# Shaping a nanobody against a plasmid stabilization protein

The target is a plasmid stabilization protein from Candidatus Woykebacteria.

Target sequence: MIVRITRRAEKELEALAPTIRAKVWKHIHTLETFPYPKGSVKLKGSGDIYRIRVGNYRILYIPNKNKISVMRIRHRREAYR

Starting nanobody, numbered sequentially along the chain: QVQLQESGGGLVQAGGSLRLSCTASGRPLGIFYMGWFRQAPGKDREFVAAINWILDSTDNAGSVKGRFTISRDNAKNTVYLQMNSLKPEDTAVYYCAATKTSSYGRAEDYDYWGQGTQVTVSS

Co-folded model of the target and the binder:
Amino acid sequence: MIVRITRRAEKELEALAPTIRAKVWKHIHTLETFPYPKGSVKLKGSGDIYRIRVGNYRILYIPNKNKISVMRIRHRREAYR
Amino acid sequence: QVQLQESGGGLVQAGGSLRLSCTASGRPLGIFYMGWFRQAPGKDREFVAAINWILDSTDNAGSVKGRFTISRDNAKNTVYLQMNSLKPEDTAVYYCAATKTSSYGRAEDYDYWGQGTQVTVSS
């Protein structure tokens, strides 16, 4: 699978503290080989959005054919806003 | 936004070894793979090796497997290409490159390029 990060997700990743940023990055890279890892959840609604939890953060991504777009990296509290 | 600078090229006899370095500067946060390509006179750029910037997994072209090793030092934002058992056919300009996606096997997958360093292997 080809993994790409949107500009918005890239900015959100840059804003993370270094330790959590490294963990989040590692999960993003793993999607290339395992696009639906254990704990990945398909969210309800259009667009086929999936979510992975990494500590207090969520990685929101969309798989489409042979591509994955990482759309957002949100704090668990911000994900409801 | 990423600048790449190669070093370590030069002249070496067949059977010898050489280590290339590539230092990334700027904001390398969005990089998935760092890679090496080479271009001999009159030929297209050819994939040599790539390394995943985070996971350390590597891939080498068949023509260099067992002879070339790509590695990285993230504290220095640097990747290395260790070239052993060099042959005259390894003579080329070697380019460091970086991807913004997880695709790494083709030159068009790469978003950032260094200016290249010459490697010459004499017989």

Every structure and binding effect described here is a computed prediction, and nothing has been measured.

## CDR1 and CDR3 across the helices and strand

The first design carries G30A/F32Y in CDR1. Binder G30 only grazes target E10 and W25, while F32 lies against target V3, I5, W25, I28 and H29. The pair is predicted to stabilize the complex and becomes the working design.

A30 now rests on target E10. Y32 leaves target I5 but keeps its other neighbours and hydrogen bonds to target E32, as suits a ring with a polar tip. Nearby, binder Y33 loses its bond to E32 and S102 its bond to target M1. Binder R27 gains a bond to the backbone of target E14, K100 pairs backbones with target I5, and D111 forms a salt bridge with target R4. Either change could account for the gain.

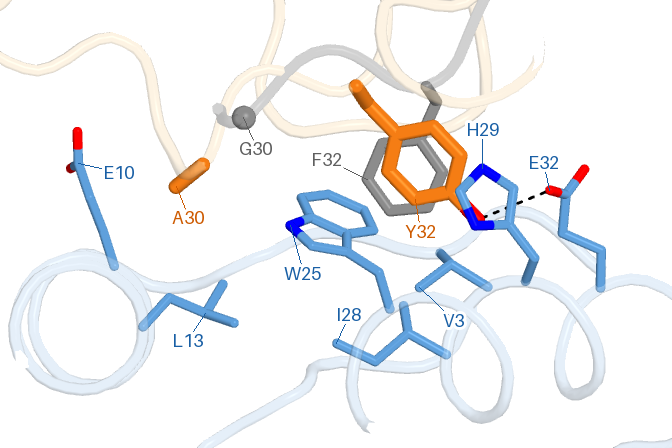
G30A/F32Y beside target V3, E10, W25, I28, H29 and E32, with old side chains gray, new ones orange and target residues blue. The close-ups each come from a single predicted structure, whose polar contacts are dashed; the discussion ignores those that don't recur across predictions.

Y32N puts a small amide in place of the ring that spans target V3, W25, I28, H29 and E32. The predicted effect is strongly negative, and tyrosine stays. No reliable binding geometry emerges, but asparagine is probably too short and polar to cover this patch.

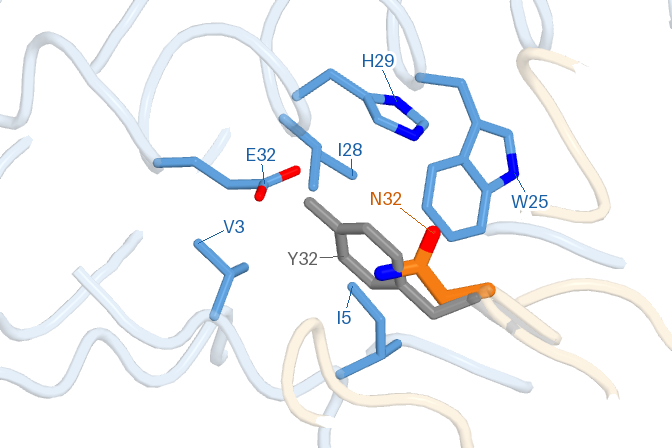
Y32N overlaid on the earlier pose, with target V3, W25, I28, H29 and E32.

L29A/K100V alters both loops. In CDR1, L29 touches target E14 and R21 and bonds through its backbone to target W25. In CDR3, K100 pairs backbones with target I5 and forms a salt bridge with target E10. The combination is predicted to be beneficial and is carried forward.

A29 keeps the old contacts, adding target L13 and a backbone bond to E14. V100 gives up the salt bridge, keeps the backbone pairing and lies against target R4, I5 and E10. Binder R27 loses its polar links to E14 and sits by the similarly charged target K11. Alanine may let CDR1 settle closer, and valine suits an extended backbone, though their shares cannot be separated.

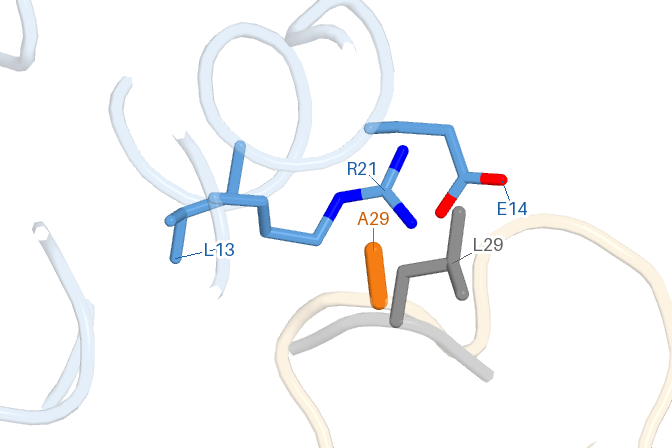
L29A with target L13, E14 and R21.

Y32H/V100F replaces the tyrosine bonded to target E32 and the valine lying on target R4, I5 and E10. This design is predicted to destabilize the complex greatly and is set aside. H32 still bonds to E32 but packs against only target V3 and W25. F100 touches just E10 and loses the backbone pairing, while binder Y112 loses a bond to E10 and A29 leaves target L13. Both loops appear less well seated.

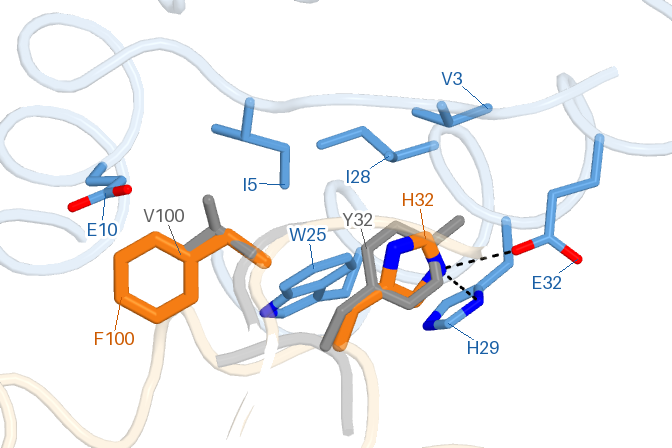
Y32H/V100F among target V3, I5, E10, W25 and E32.

Y32H is then made alone, exchanging the ring on target V3, W25, I28, H29 and E32 for a smaller, more polar one. It is predicted to be highly deleterious and is dropped. The binder cannot be placed with confidence. Histidine therefore does harm without V100F, which suggests that aromatic character alone is insufficient here.

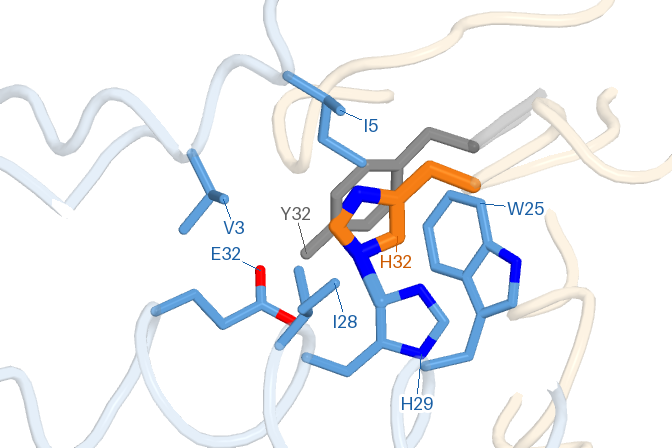
Y32H with target V3, W25, I28, H29 and E32.

V100T/S102R falls where CDR3 runs along the target strand. Binder V100 pairs with target I5, while S102 hydrogen bonds to the backbone of target V3 and touches target E32. The predicted effect is sharply negative, so neither change is kept. There is no dependable model of the contacts. Arginine may crowd the serine's site, or threonine may weaken the valine's nonpolar packing.

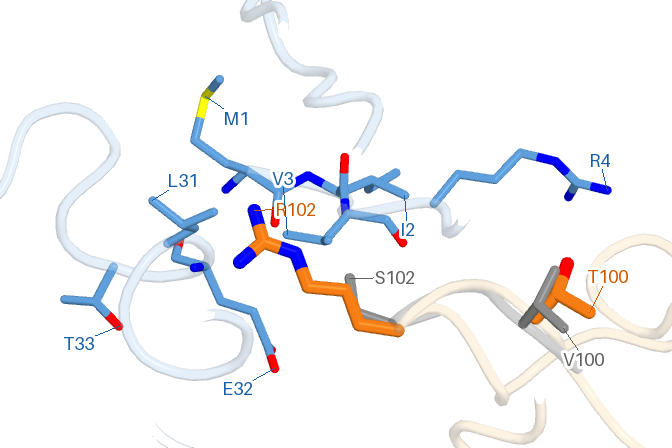
V100T/S102R superimposed on the earlier pose, near target M1, I2, V3, R4 and E32.

## The helix faces and the strand edge

R27N removes a CDR1 positive charge that lies against target K11 and E14. It is predicted to be neutral, and the working design keeps arginine. N27 still touches E14 and bonds to the backbone of target E10, and binder T101 gains a bond to the backbone of target V3. However, A29 loses its packing with target L13, as does V100 with target R4 and I5. The gains and losses plausibly cancel.

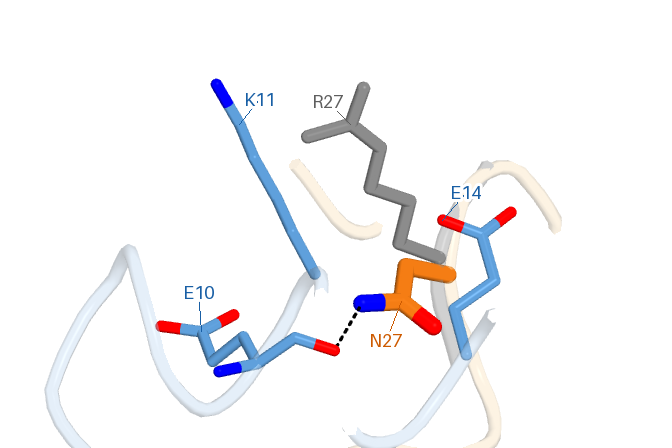
R27N beside target E10, K11 and E14.

T101S takes a methyl group off a CDR3 residue that leans on target R4. The predicted effect is positive, and serine joins the working design. S101 hydrogen bonds to the backbone of target V3, perhaps because an unbranched side chain turns its hydroxyl toward the strand more easily.

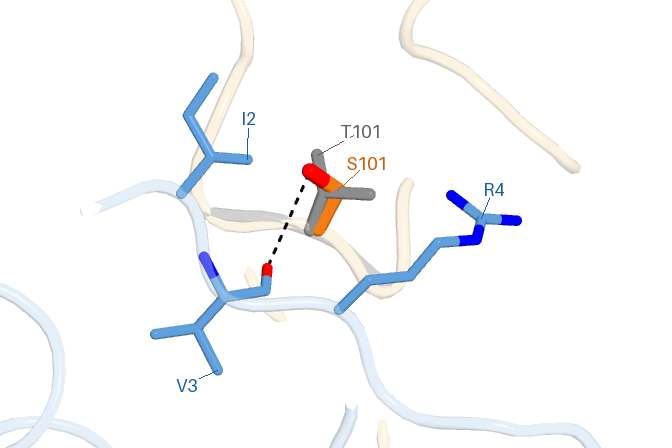
T101S alongside target I2, V3 and R4.

P28T/I54F changes a CDR1 proline that just brushes target E14 and a CDR2 isoleucine resting on target W25 and H29. Together they are predicted to stabilize the complex, and both are retained. T28 makes a backbone bond to E14, possibly using the amide hydrogen that proline lacks. F54 spreads over target A22, W25 and K26 on the helix. This design alone cannot say which matters more.

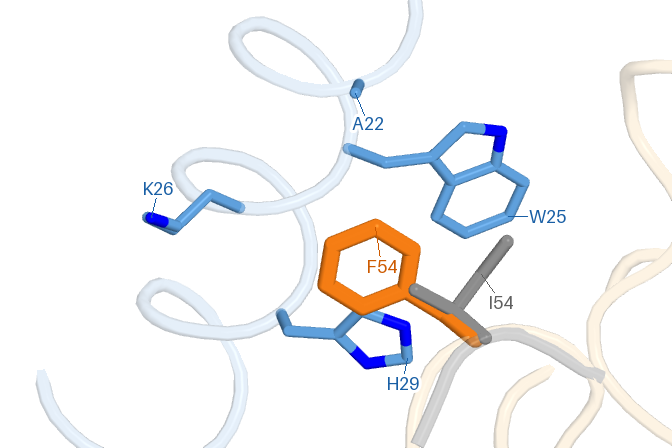
I54F against target A22, W25, K26 and H29.

## The W25 patch and the neighbouring strand

R27Y/Y32R swaps residue types between two CDR1 sites, one beside target K11 and E14, the other on target V3, W25, I28 and E32. The swap is predicted to be severely deleterious and is discarded. It yields no trustworthy pose. Although arginine could in principle pair with E32, its charge probably fits poorly among the nonpolar neighbours, and R27Y may contribute too.

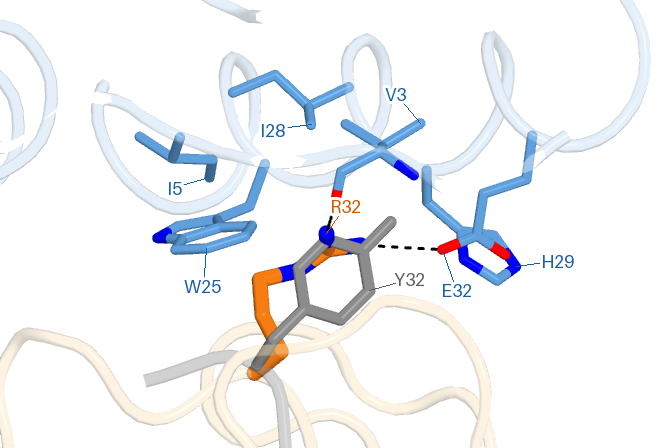
Y32R with target V3, I5, W25, I28 and E32.

In F54P/S101L, the outgoing phenylalanine covers target A22, W25 and K26, and the serine bonds to target V3 while touching target R4. A large destabilization is predicted, leaving the working design unchanged. P54 reaches only W25, and L101 keeps R4 but has no hydroxyl for V3. Binder A30 and Y32 pick up target I5, yet V100 and D111 lose their contacts with R4, and Y112 its bond to target E10. Leucine may displace CDR3, and proline may distort CDR2.

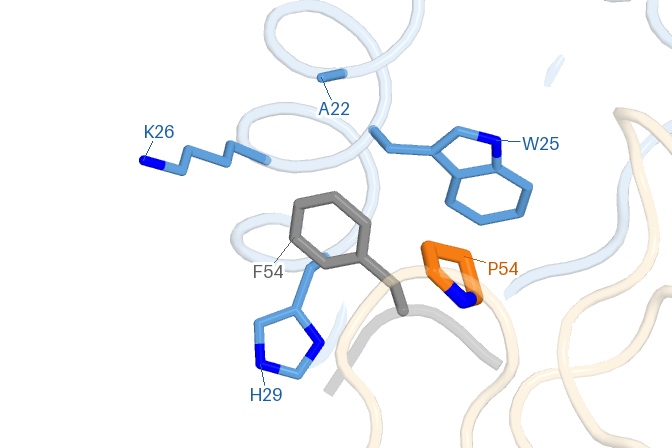
F54P beside target A22, W25, K26 and H29.

S102W puts an indole where the binder's serine bonds to the backbone of target V3 and nestles against V3 and E32. The predicted effect is strongly negative, so serine remains. The modelled pose is too uncertain to read, but the likely explanation is too much bulk, along with the loss of a useful hydroxyl.

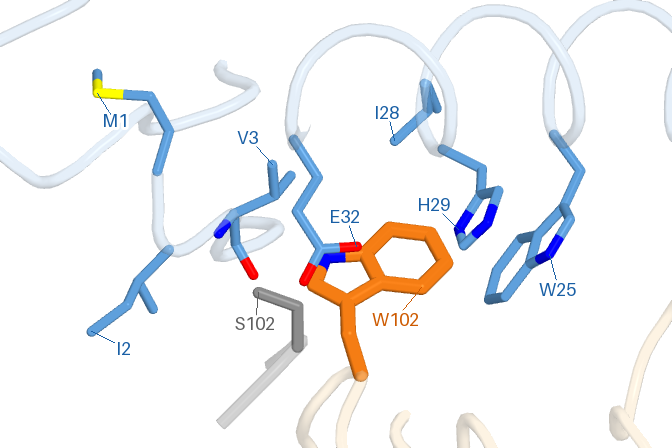
S102W among target M1, I2, V3, W25 and E32.

Y32L/S102D changes two binder residues that both contact target V3 and E32. This pair is predicted to destabilize the complex markedly and is not adopted. With no credible pose to inspect, the reasons are chemical guesses: leucine cannot make tyrosine's hydrogen bond, and aspartate would put a negative charge next to target E32.

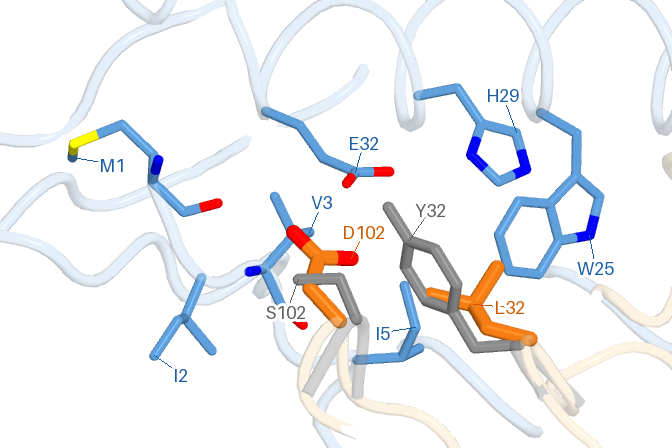
Y32L/S102D placed on the earlier pose, with target I2, V3, I5, W25 and E32.

R27S/S102I shortens the arginine next to target K11 and E14 and gives a branched hydrocarbon to the serine site on target V3. The design is predicted to be very deleterious and goes no further. Its binding geometry is unresolved. Since binder position 27 tolerates asparagine, suspicion falls mainly on S102I, though that change is not isolated.

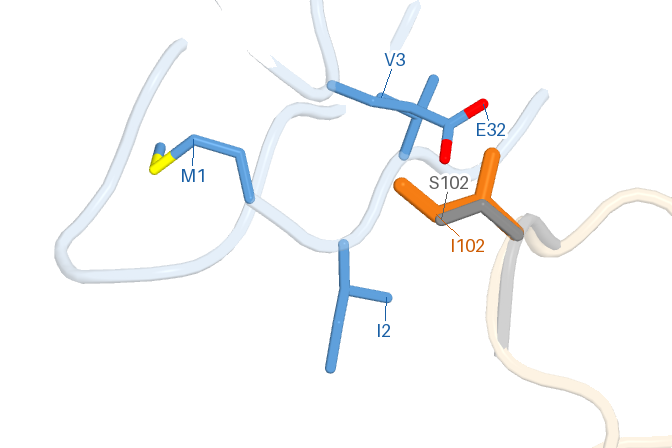
S102I overlaid on the earlier pose, beside target M1, I2, V3 and E32.

## The three loops along the helices and strand

F54A strips the CDR2 ring from target A22, W25 and K26. The predicted effect is neutral, and phenylalanine stays in the working design. A54 makes only glancing contact with target H29, so the ring's packing seems to be worth little. That hints that P28T supplied the earlier joint gain, without proving it.

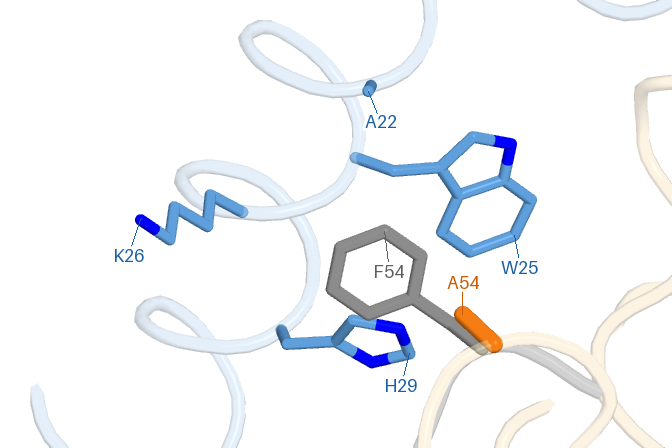
F54A with target A22, W25, K26 and H29.

Y32A/Y112G removes two binder tyrosines, the first sitting on the target's W25 patch and bonding to its E32, the second bonding from CDR3 to target E10. The complex is predicted to be greatly destabilized, and both tyrosines are kept. No convincing arrangement is found. Alanine probably leaves the patch uncovered, while the separate cost of Y112G is unknown.

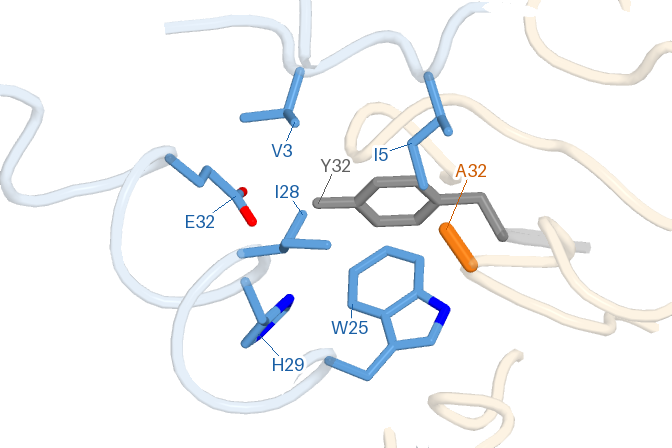
Y32A near target V3, I5, W25, I28 and E32.

Y32L by itself places an aliphatic side chain where tyrosine meets target V3, W25, I28 and E32. It is predicted to be strongly deleterious and is left behind. L32 touches only target I5 and W25, with no bond to E32. Binder A30 gains target I5, while S101 loses target R4. Hydrophobicity apparently cannot substitute for the ring's reach and shape.

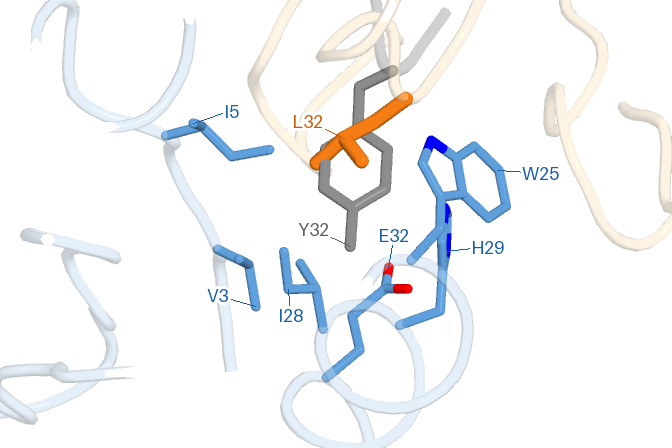
Y32L among target V3, I5, W25, I28 and E32.

A29F/F54V enlarges the alanine tucked against target L13, E14 and R21 and shrinks the residue on target A22, W25 and K26. The predicted effect is negative, and the working design stands. F29 keeps its backbone bond to W25 but loses the L13 contact and the backbone bond to E14, much like the original leucine. V54 lies on target W25 and H29. As position 54 accepts alanine, the likelier cause is bulk at 29 holding CDR1 off the helix.

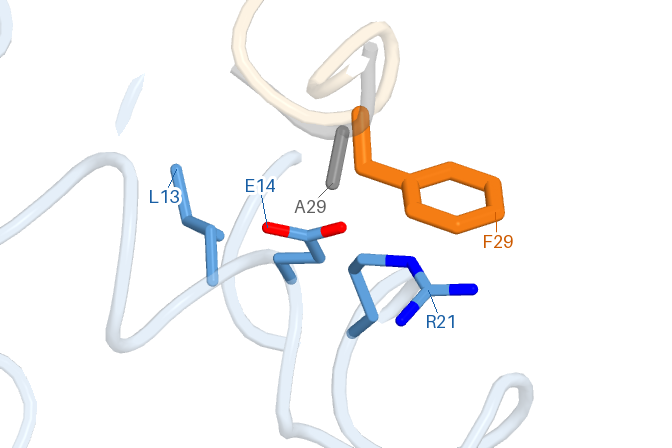
A29F beside target L13, E14 and R21.

G26E/S102K adds charges at a CDR1 glycine that skims target E14 and at the CDR3 serine lying against target V3 and E32. These changes are predicted to be highly deleterious and are not taken up. The contacts cannot be modelled reliably. Lysine may be too long for its site despite the nearby acid, and the new glutamate may repel target E14.

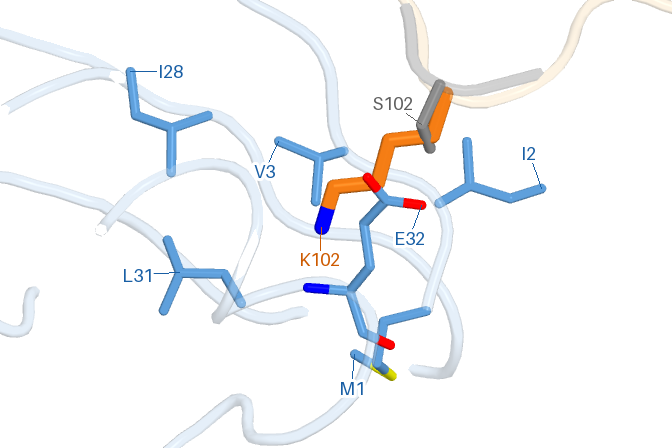
S102K superimposed on the earlier pose, with target M1, I2, V3 and E32.

## The whole interface

The best design carries P28T/L29A/G30A/F32Y/I54F/K100V/T101S. It is predicted to form a far more stable complex than the starting nanobody, and its interface is modelled with confidence.

Final sequence: QVQLQESGGGLVQAGGSLRLSCTASGRTAAIYYMGWFRQAPGKDREFVAAINWFLDSTDNAGSVKGRFTISRDNAKNTVYLQMNSLKPEDTAVYYCAATVSSSYGRAEDYDYWGQGTQVTVSS

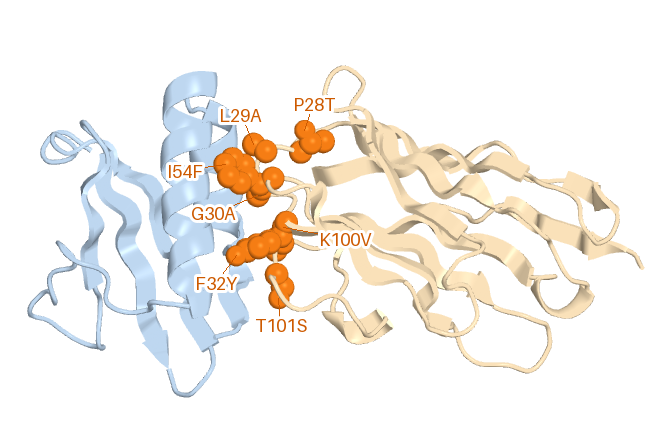
The final complex, with the target pale blue, the binder pale orange and side chains that differ from the start as orange spheres.

The predictions favor a binder that covers the target's V3, W25 and I28 patch while running CDR3 along the neighbouring strand. Binder position 32 does best as tyrosine, with its ring on the patch and its hydroxyl at target E32. The starting phenylalanine also fits, but asparagine, histidine and leucine are each predicted to be very costly.

Along the strand, the favored binder residues are valine at 100, pairing backbones with target I5, and serines at 101 and 102, bonding to the backbone of target V3. Every design with a larger residue at 102 fares much worse, although only tryptophan is tested alone. Binder D111 and Y112 add polar contacts with target R4 and E10, of unknown individual worth.

Against the helix bearing target E10 and E14, the predictions favor alanines at binder 29 and 30 and threonine over proline at 28, with the backbone of 28 and 29 bonding to E14. That evidence comes from paired changes. Binder positions 27 and 54 look more forgiving, accepting asparagine and alanine respectively. The things to avoid are a smaller or charged residue at 32, bulk at 29, and large side chains at 100 to 102 that could pry CDR3 from the target strand.